# Editing an antibody Fv against a repressor

The target is a protein named Repressor, possibly a single domain of it: MFSQNLKYLREKKGMEQLDLAKALGRKSASSISEWEKGKYTPKMKTLNEISKLFNVNIDDLMTKDLSSDQNPETIAAHLDYSDLTEEEQKEVENFIDYIRNRRK

The starting Fv, with each chain numbered sequentially: VH: EVKLQESGGGLVQPGGSLKLSCATSGFTVSDYIMYWVRQTPEKRLEWVAYIMPLRGSTYYPDTVKGRFTISRDNAKNTLYLQMSRLKSEDTAMYYCARDRGLYGMDYWGQGTTVTVSS VL: DIVLTQSPSSLSASLGDTITITCHASQNVHQWLSWYQQKPGNIPKLLIYKASNLQTGVPSRFSGSGSGTGFTLTISSLQPEDIATYYCQQDWGRSVTFGGGTKLEIK

In silico complex, binder last:
């Protein structure tokens, strides 16, 4: 769901991929393009920034179809993962990968 | 609990400059999309600027691009609109508004009036 | 820019009536249309977001419907406090636009 939701949120705000890259502090759109194709999942710090940028909690960003009327909008998520250790951040990333793969 | 209060409006000659402020409380200004929206004497509502959360990317309609600058001071929880090269068409009530992304503009300030007249 | 056209521009109705206001978008805005109420002398107040979702504290006699290019605000059981101008607003894409407003009077 993340790849589809990221593209949808970017388009909703009328952003080119480069605009989103700049909003996330990046010099080029290459990572954005790869994320939207589903090739990579961003690290937790980047997921937190995307969550702040669009006012969407990370769980919804990863698991719900944000283009659908059937899912009520959630409260804006202001999760900050910067206080987690690298090991804890990896554990959260593994959980996100688990959620993504269980639908297959 | 959520409050927005604009200030800095007034009478200014064409070509002049003015800086509006929007003091906010009850939320963190950098966590939301923040707007300046004006209401003309004909009661039309027009967006004039917004600033995104996080790194604060800014956006403007062509009618004000290059003349208006939105900014914020996160330490003071305050939004600003710097207006330059003002025209009579810029005469309006100026509101600041909070936007929750997917939830619309849920809180508006009381507005401050800008009059551009010779 | 996406142009929003509201109809009618003004409307006079009786207490207890059900009235309908329409908003047509020049391009597909999906579900990203909101409705605002502005009572005389007051600031705009959000009524409906995401086409059909009622904002907290708004009476259930207000409802919204539509998607794409055609949207409707319905006010049932019209009350004296509903005297206002109603605006639609879209935010699909970079630009934000408002409809021209519908002034509601109660006779």
């Amino acid at each position: 769901m993340f790849s589809q939701n990221l593209k949808y949120l970017r388009e909703k705000k009328g952003m080119e991929q480069l605009d989103l890259a700049k909003a996330l502090g990046r010099k080029s759109a290459s990572s954005i393009s790869e994320w939207e194709k589903g090739k990579y999942t961003p690290k937790m710090k980047t997921l937190n920034e995307i969550s702040k940028l669009f006012n969407v909690n990370i769980d919804d960003l990863m698991t719900k179809d944000l283009s659908s009327d059937q899912n009520p909008e959630t409260i804006a998520a202001h999760l900050d993962y910067s206080d987690l250790t690298e090991e804890e951040q990896k554990e959260v990333e593994n959980f996100i990968d688990y959620i993504r793969n269980r639908r297959k | 609990e959520v409050k927005l209060q604009e200030s800095g409006g007034g009478l200014v000659q064409p070509g002049g400059s003015l800086k509006l402020s929007c003091a906010t409380s009850g939320f963190t200004v950098s966590d939301y999309i923040m707007y300046w929206v004006r209401q003309t004497p004909e009661k039309r509502l027009e967006w004039v600027a917004y600033i995104m959360p996080l790194r604060g990317s800014t956006y403007y309609p062509d009618t004000v691009k290059g003349r208006f600058t939105i900014s914020r001071d996160n330490a003071k929880n305050t939004l600003y609109l710097q207006m330059s090269r003002l025209k009579s068409e810029d005469t309006a009530m100026y509101y600041c508004a909070r936007d929750r992304g997917l939830y619309g503009m849920d809180y508006w300030g009381q507005g401050t009036t800008v009059t551009v007249s010779s | 820019d996406i142009v929003l056209t509201q109809s009618p521009s003004s409307l006079s109705a009786s207490l207890g009536d059900t009235i309908t206001i329409t908003c047509h978008a020049s391009q597909n805005v999906h579900q990203w249309l909101s409705w605002y109420q502005q009572k005389p002398g007051n600031i705009p107040k959000l009524l409906i977001y995401k086409a059909s979702n009622l904002q907290t504290g708004v009476p259930s006699r207000f409802s919204g419907s539509g998607s794409g290019t055609g949207f409707t605000l319905t006010i049932s059981s019209l009350q004296p406090e509903d005297i206002a101008t109603y605006y639609c607003q879209q935010d699909w894409g970079r630009s934000v636009t408002f409809g021209g407003g519908t002034k509601l009077e109660i006779k």

Every structure and binding outcome described here is predicted by computation, and none is measured.

## CDR-H2 and the surrounding loops

Design 1 makes the edit VH Tyr59→Trp in CDR-H2, where the tyrosine only grazes the target's Met15. Computed binding goes up, and this becomes the running best. The tryptophan rests against the target's Asp19, suggesting that its larger ring reaches a surface the tyrosine falls short of.

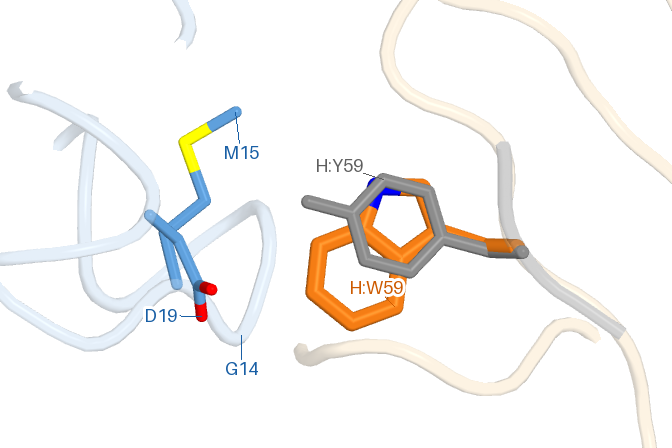
VH Tyr59→Trp, with the old side chain in gray, the new one in orange and target Gly14, Met15 and Asp19 in blue. Dashes in these pictures mark polar contacts in a single prediction; only those that persist from model to model count as bonds in the text.

Design 2 changes two CDR-H2 neighbors, VH Pro53→Arg and VH Leu54→Phe. The proline lies against the target's Leu53, and the leucine against its Glu49. The calculation strongly disfavors the pair, and both are dropped. No reliable bound structure emerges, so the cause is uncertain: losing proline may loosen the loop, or the bulkier side chains may not fit.

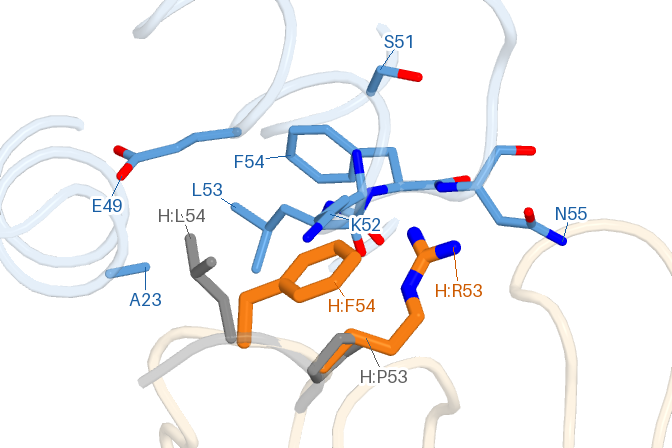
VH Pro53→Arg and Leu54→Phe, overlaid on the earlier pose near target Glu49, Lys52 and Leu53.

Design 3 tries VL Ser52→Leu and VL Thr56→Ser, at CDR-L2 positions with no lasting hold on the target. The edits are predicted to be harmless but bring no gain, so the running best stands. Neither new residue engages the target, which probably explains the indifference. Elsewhere, VL Gln31 loses a hydrogen bond to target Tyr8 and VL Trp92 leaves target Glu11, at no evident cost.

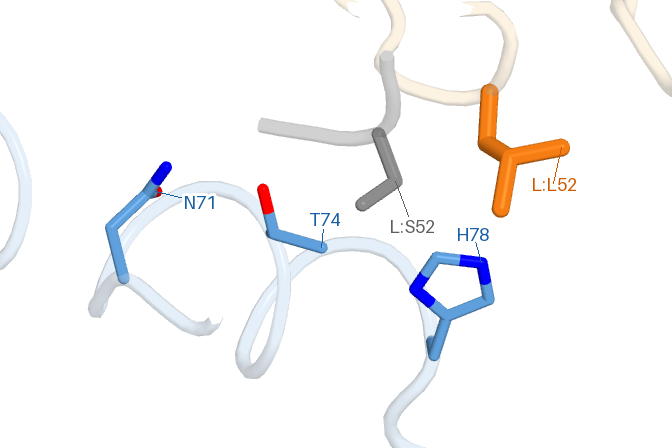
VL Ser52→Leu with target Asn71, Thr74 and His78.

Design 4 combines VH Met52→Gln, VH Leu102→Glu and VL Gln31→Asn. The methionine sits among target Lys13, Met15 and Leu53, and the CDR-H3 leucine against target Lys12 and Val56. The CDR-L1 glutamine hydrogen-bonds to the target's Tyr8 and Ser68 backbone and touches its Asp69. The predicted effect is strongly negative, and nothing is kept. The Fv cannot be placed with confidence. Putting polar groups into two largely nonpolar contacts is a plausible cause, though the shorter asparagine could also contribute.

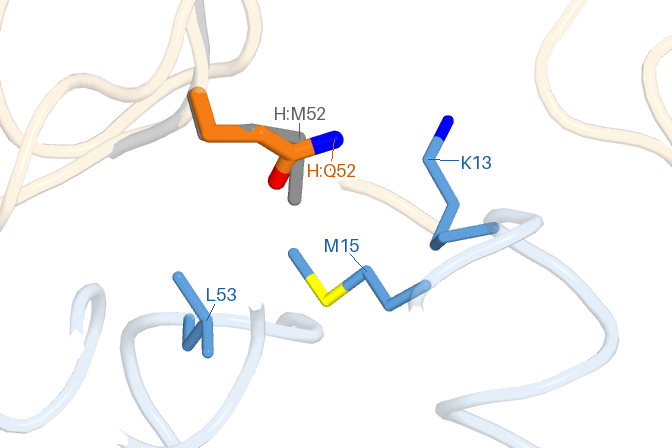
VH Met52→Gln, overlaid on the earlier pose among target Lys13, Met15 and Leu53.

Design 5 carries VH Arg55→Lys, VH Gly101→Ser and VL Asp91→Ser. The CDR-H2 arginine forms a salt bridge with the target's Glu49, hydrogen-bonds to its Ala23 backbone and lies along its Leu24 and Gly25. The CDR-H3 glycine and CDR-L3 aspartate both hydrogen-bond through their backbones to target Lys12, and the aspartate adds a salt bridge to it. Computed binding goes down sharply, and the edits are discarded. With no dependable complex to inspect, one can only infer that the target lysine misses its counter-charge, or that lysine cannot reproduce arginine's spread of contacts.

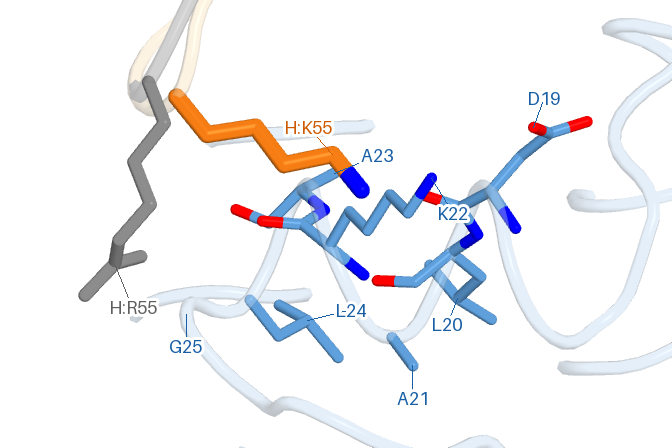
VH Arg55→Lys, overlaid on the earlier pose beside target Ala23, Leu24 and Gly25.

Design 6 pairs VH Arg55→Glu with the reversion VH Trp59→Tyr, altering the partners of target Glu49 and Asp19 respectively. This is predicted to be very harmful, so design 1 remains the running best. Again the binding geometry is unresolved. A glutamate would probably repel target Glu49, and the reversion also gives up the earlier gain.

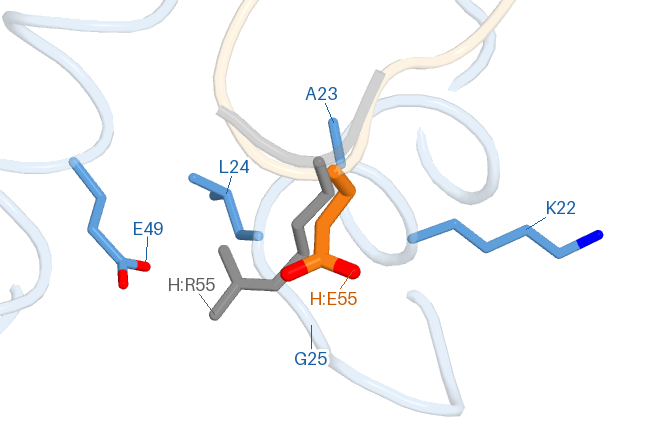
VH Arg55→Glu, overlaid on the earlier pose near target Ala23, Gly25 and Glu49.

## CDR-H1 and the VL loops

Design 7 introduces VH Tyr35→Arg in CDR-H1 and VL Val96→Ser in CDR-L3. The tyrosine just brushes target Lys13, and the valine makes no consistent contact. The calculation favors this design, which becomes the running best.

The new arginine sits near target Lys13, two positive charges together, while the serine stays clear of the target. Elsewhere, VL Asp91 gains a salt bridge to that lysine and VH Leu54 meets target Lys52. In exchange, VH Met52 leaves target Met15, and VH Gly101 and VL Gln31 lose their hydrogen bonds to target Lys12 and Tyr8. The edited residues' own contacts do not explain the gain, which may come from the neighbors resettling.

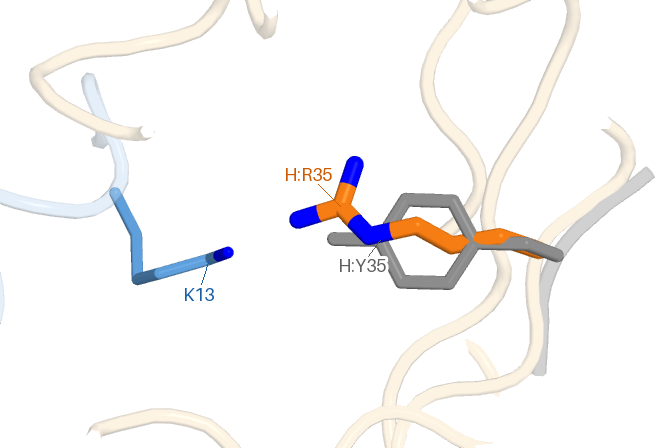
VH Tyr35→Arg beside target Lys13.

Design 8 makes the single edit VL Ser52→Tyr, where the serine lightly touches target Asn71. Computed binding is essentially unchanged, and the edit is not retained. Yet the tyrosine hydrogen-bonds to the backbone of target Gln70 and Asn71 and lies against both and target Pro72. Contacts on this mostly loop-like stretch may only repay the cost of ordering it and displacing water.

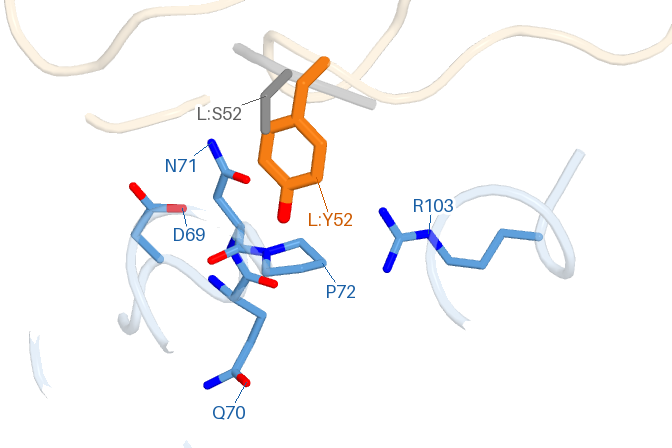
VL Ser52→Tyr with target Gln70, Asn71 and Pro72.

## CDR-H2 opposite target Asp19 and Glu49

Design 9 tests VH Trp59→Tyr alone. In the running best, the tryptophan covers target Met15 and Asp19. The reversion is predicted to diminish binding greatly, so tryptophan stays. Tyrosine manages only a glancing contact with that methionine. Together with design 1, this points to the broader indole ring as the useful feature.

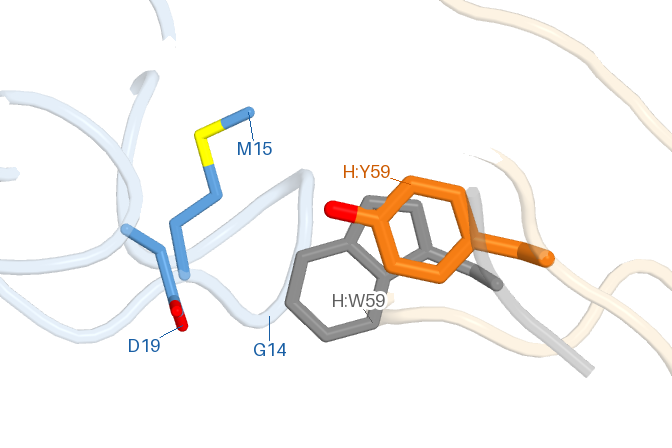
VH Trp59→Tyr with target Gly14, Met15 and Asp19.

Design 10 joins VH Arg55→Ile to VL Gln31→Ser. The arginine spans target Glu49 and Ala23 through Gly25, while the glutamine now hydrogen-bonds to the backbone of target Leu66 and Ser68. The predicted effect is negative and large, and both edits are set aside. Isoleucine keeps only target Gly25, and serine scarcely reaches target Asp69, although VH Met52 regains target Met15. The lost salt bridge and hydrogen bonds are the likely cost, in unknown shares.

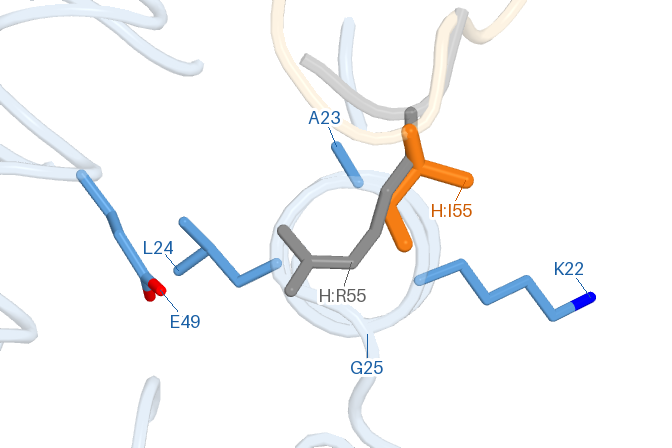
VH Arg55→Ile with target Ala23, Leu24, Gly25 and Glu49.

Design 11 makes VH Leu54→Pro and the framework edit VL Tyr49→Thr. The leucine nestles against Glu49, Lys52 and Leu53 on a target helix, and the tyrosine skims target Glu73. Computed binding falls steeply, leaving the running best as it is. Proline touches only target Lys52, and threonine has no stable partner. VH Met52 also leaves target Lys13, and VH Arg55 moves its hydrogen bond from target Ala23 to Leu24, so proline may both shrink the contact and distort the loop.

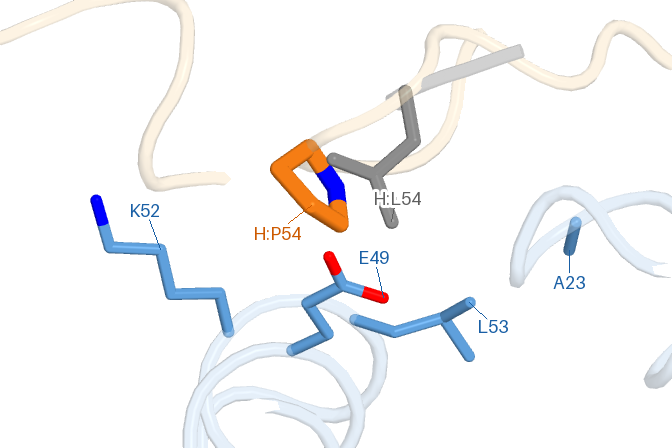
VH Leu54→Pro with target Glu49, Lys52 and Leu53.

Design 12 changes only that helix-facing leucine, with VH Leu54→Tyr. It is heavily disfavored by the calculation, and leucine is retained. The tyrosine touches and hydrogen-bonds to target Glu49 but gives up the rest of the patch. Target Lys52 loses its salt bridge with VH Asp31 and its contact with VH Pro53, and VH Arg55 loses its bond to target Ala23. The ring seems too large to fit without displacing its neighbors.

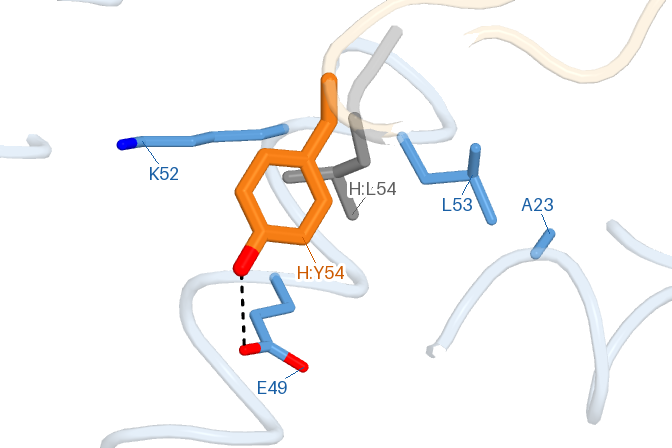
VH Leu54→Tyr with target Ala23, Glu49, Lys52 and Leu53.

## CDR-H1, CDR-L1 and CDR-L2

Design 13 brings together VH Ile33→Glu, VL His30→Lys and VL Ser52→Tyr. The old residues make only faint contact with target Lys13, Tyr8 and Asn71, respectively. The combination is predicted to boost binding, and all three edits enter the running best.

The glutamate forms a salt bridge with target Lys13, and the close approach of VH Arg35 to that lysine disappears. The new lysine remains marginal, and the tyrosine again lies along target Gln70 through Pro72. Nearby, VH Tyr103 gains target Asn55, VH Met52 trades target Lys13 for Met15, and VH Asp31 replaces VH Pro53 against target Lys52. Since the tyrosine alone is neutral in design 8, better charge pairing is the likeliest explanation, though no design isolates the glutamate.

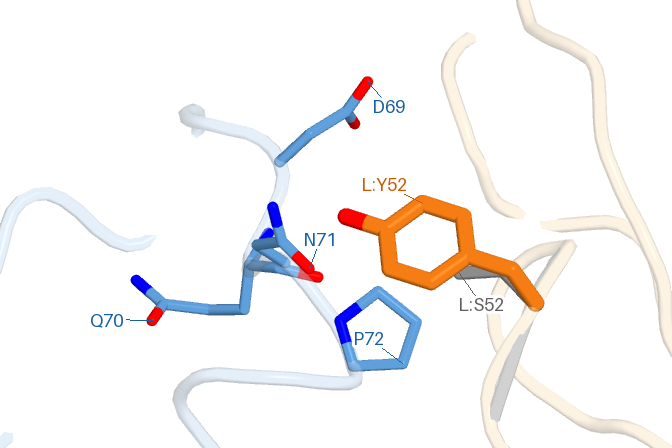
VL Ser52→Tyr beside target Asp69, Gln70, Asn71 and Pro72.

Design 14 tries VL Thr56→Ile, at a CDR-L2 position with no regular target partner. The predicted effect is neutral, and threonine stays. Isoleucine finds no partner either, so, as with serine earlier, the position appears to lie outside the working interface.

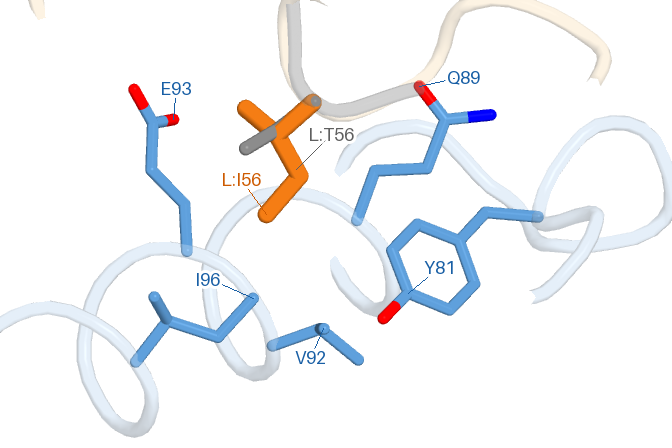
VL Thr56→Ile with target Tyr81, Val92 and Ile96.

## CDR-H3 and CDR-L2

Design 15 combines VH Leu102→His with VL Asn53→Arg. The leucine fits against target Leu9, Lys12 and Val56, whereas the asparagine has no persistent contact. Computed binding goes down, and neither edit is adopted. Histidine merely skirts target Phe54 and Asn55, and arginine engages nothing steadily. The loss of nonpolar packing is the probable cause.

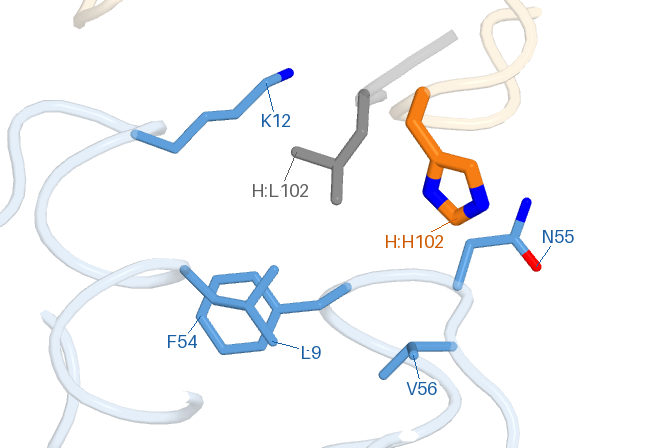
VH Leu102→His with target Leu9, Lys12, Phe54, Asn55 and Val56.

Design 16 makes VH Arg100→Leu and VL Tyr52→Ala. The arginine's backbone hydrogen-bonds to target Asn55, and the tyrosine covers target Gln70 through Pro72. The calculation shows no real preference, so the running best is unchanged. Leucine preserves the backbone bond, which needs no particular side chain. Alanine surrenders most of the tyrosine's contacts and VH Tyr103 leaves target Asn55, but VL Gln31 picks up target Ser68 and Asp69, and VL Asn53 bonds to target Asn71. These may compensate, or the tyrosine may simply contribute little.

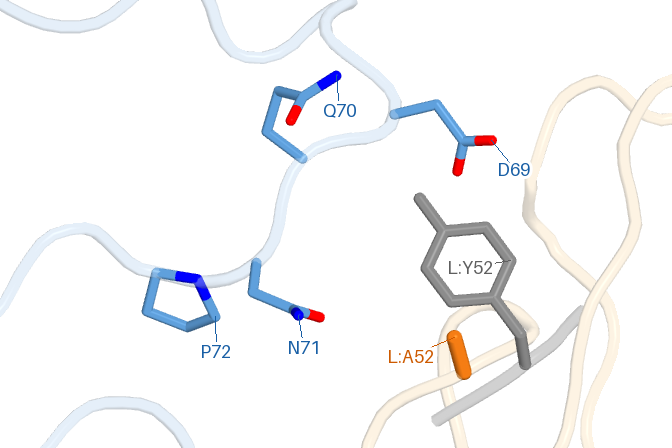
VL Tyr52→Ala with target Gln70, Asn71 and Pro72.

Design 17 carries VH Arg55→Glu, VH Leu102→Phe and VL Tyr52→Ser. On the target, the arginine holds Glu49 and Ala23 through Gly25, the leucine meets Leu9, Lys12 and Val56, and the tyrosine lines Gln70 through Pro72. The set is predicted to be severely harmful and is not kept. The Fv shifts on the target: glutamate touches target Ala23 and Gly25 without the salt bridge or hydrogen bond, phenylalanine keeps target Leu9 and Val56 but loses Lys12, and serine disengages. Charge reversal is the leading suspect, though the bulkier phenylalanine may add to it.

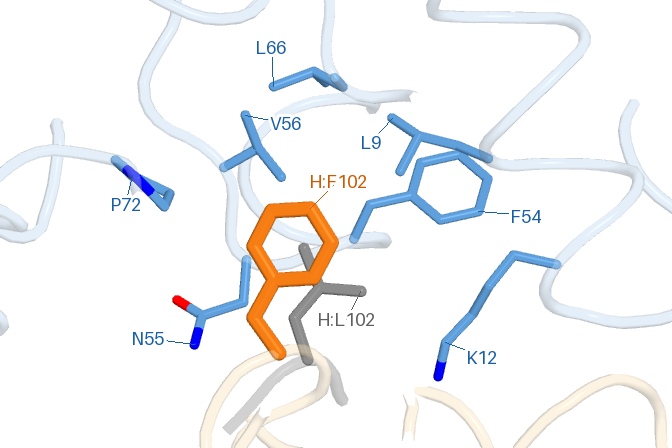
VH Leu102→Phe with target Leu9, Lys12 and Val56.

## The interface as a whole

The overall best is design 13: VH: EVKLQESGGGLVQPGGSLKLSCATSGFTVSDYEMRWVRQTPEKRLEWVAYIMPLRGSTWYPDTVKGRFTISRDNAKNTLYLQMSRLKSEDTAMYYCARDRGLYGMDYWGQGTTVTVSS VL: DIVLTQSPSSLSASLGDTITITCHASQNVKQWLSWYQQKPGNIPKLLIYKAYNLQTGVPSRFSGSGSGTGFTLTISSLQPEDIATYYCQQDWGRSSTFGGGTKLEIK

It carries VH Ile33→Glu, Tyr35→Arg and Tyr59→Trp, with VL His30→Lys, Ser52→Tyr and Val96→Ser. The calculation favors it over the starting Fv by a wide margin and models its interface confidently.

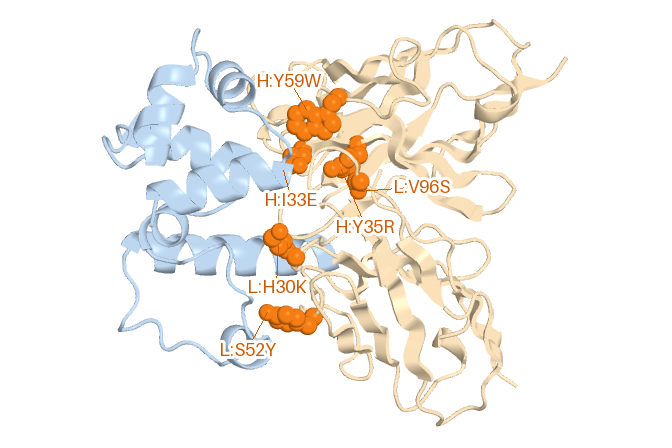
The whole complex, with the target in pale blue, the binder in pale orange and side chains that differ from the start as orange spheres.

The predictions favor acidic partners for the target's lysines: VL Asp91 for Lys12, VH Glu33 for Lys13 and VH Asp31 for Lys52. They also favor nonpolar packing around target Lys12, supplied by VH Leu102 and by VL Trp32 and Trp92, two untested tryptophans that also cover target Tyr8. VL Arg94, likewise untested, pairs with target Asp19.

In CDR-H2, the clearest predicted preferences are leucine over tyrosine at VH 54 and tryptophan over tyrosine at VH 59, although that tryptophan is not among the steady contacts in the best design's model. Combined edits also support keeping VH Met52 and Pro53 against target Leu53, and VH Arg55 between target Glu49 and the Ala23 backbone.

The calculations argue against replacing that arginine, putting proline or an aromatic ring at VH 54, or making VH 52 or VH 102 polar. They are largely indifferent to VL 52 and VL 56, and at VL 52 even added hydrogen bonds and packing do not by themselves raise computed binding.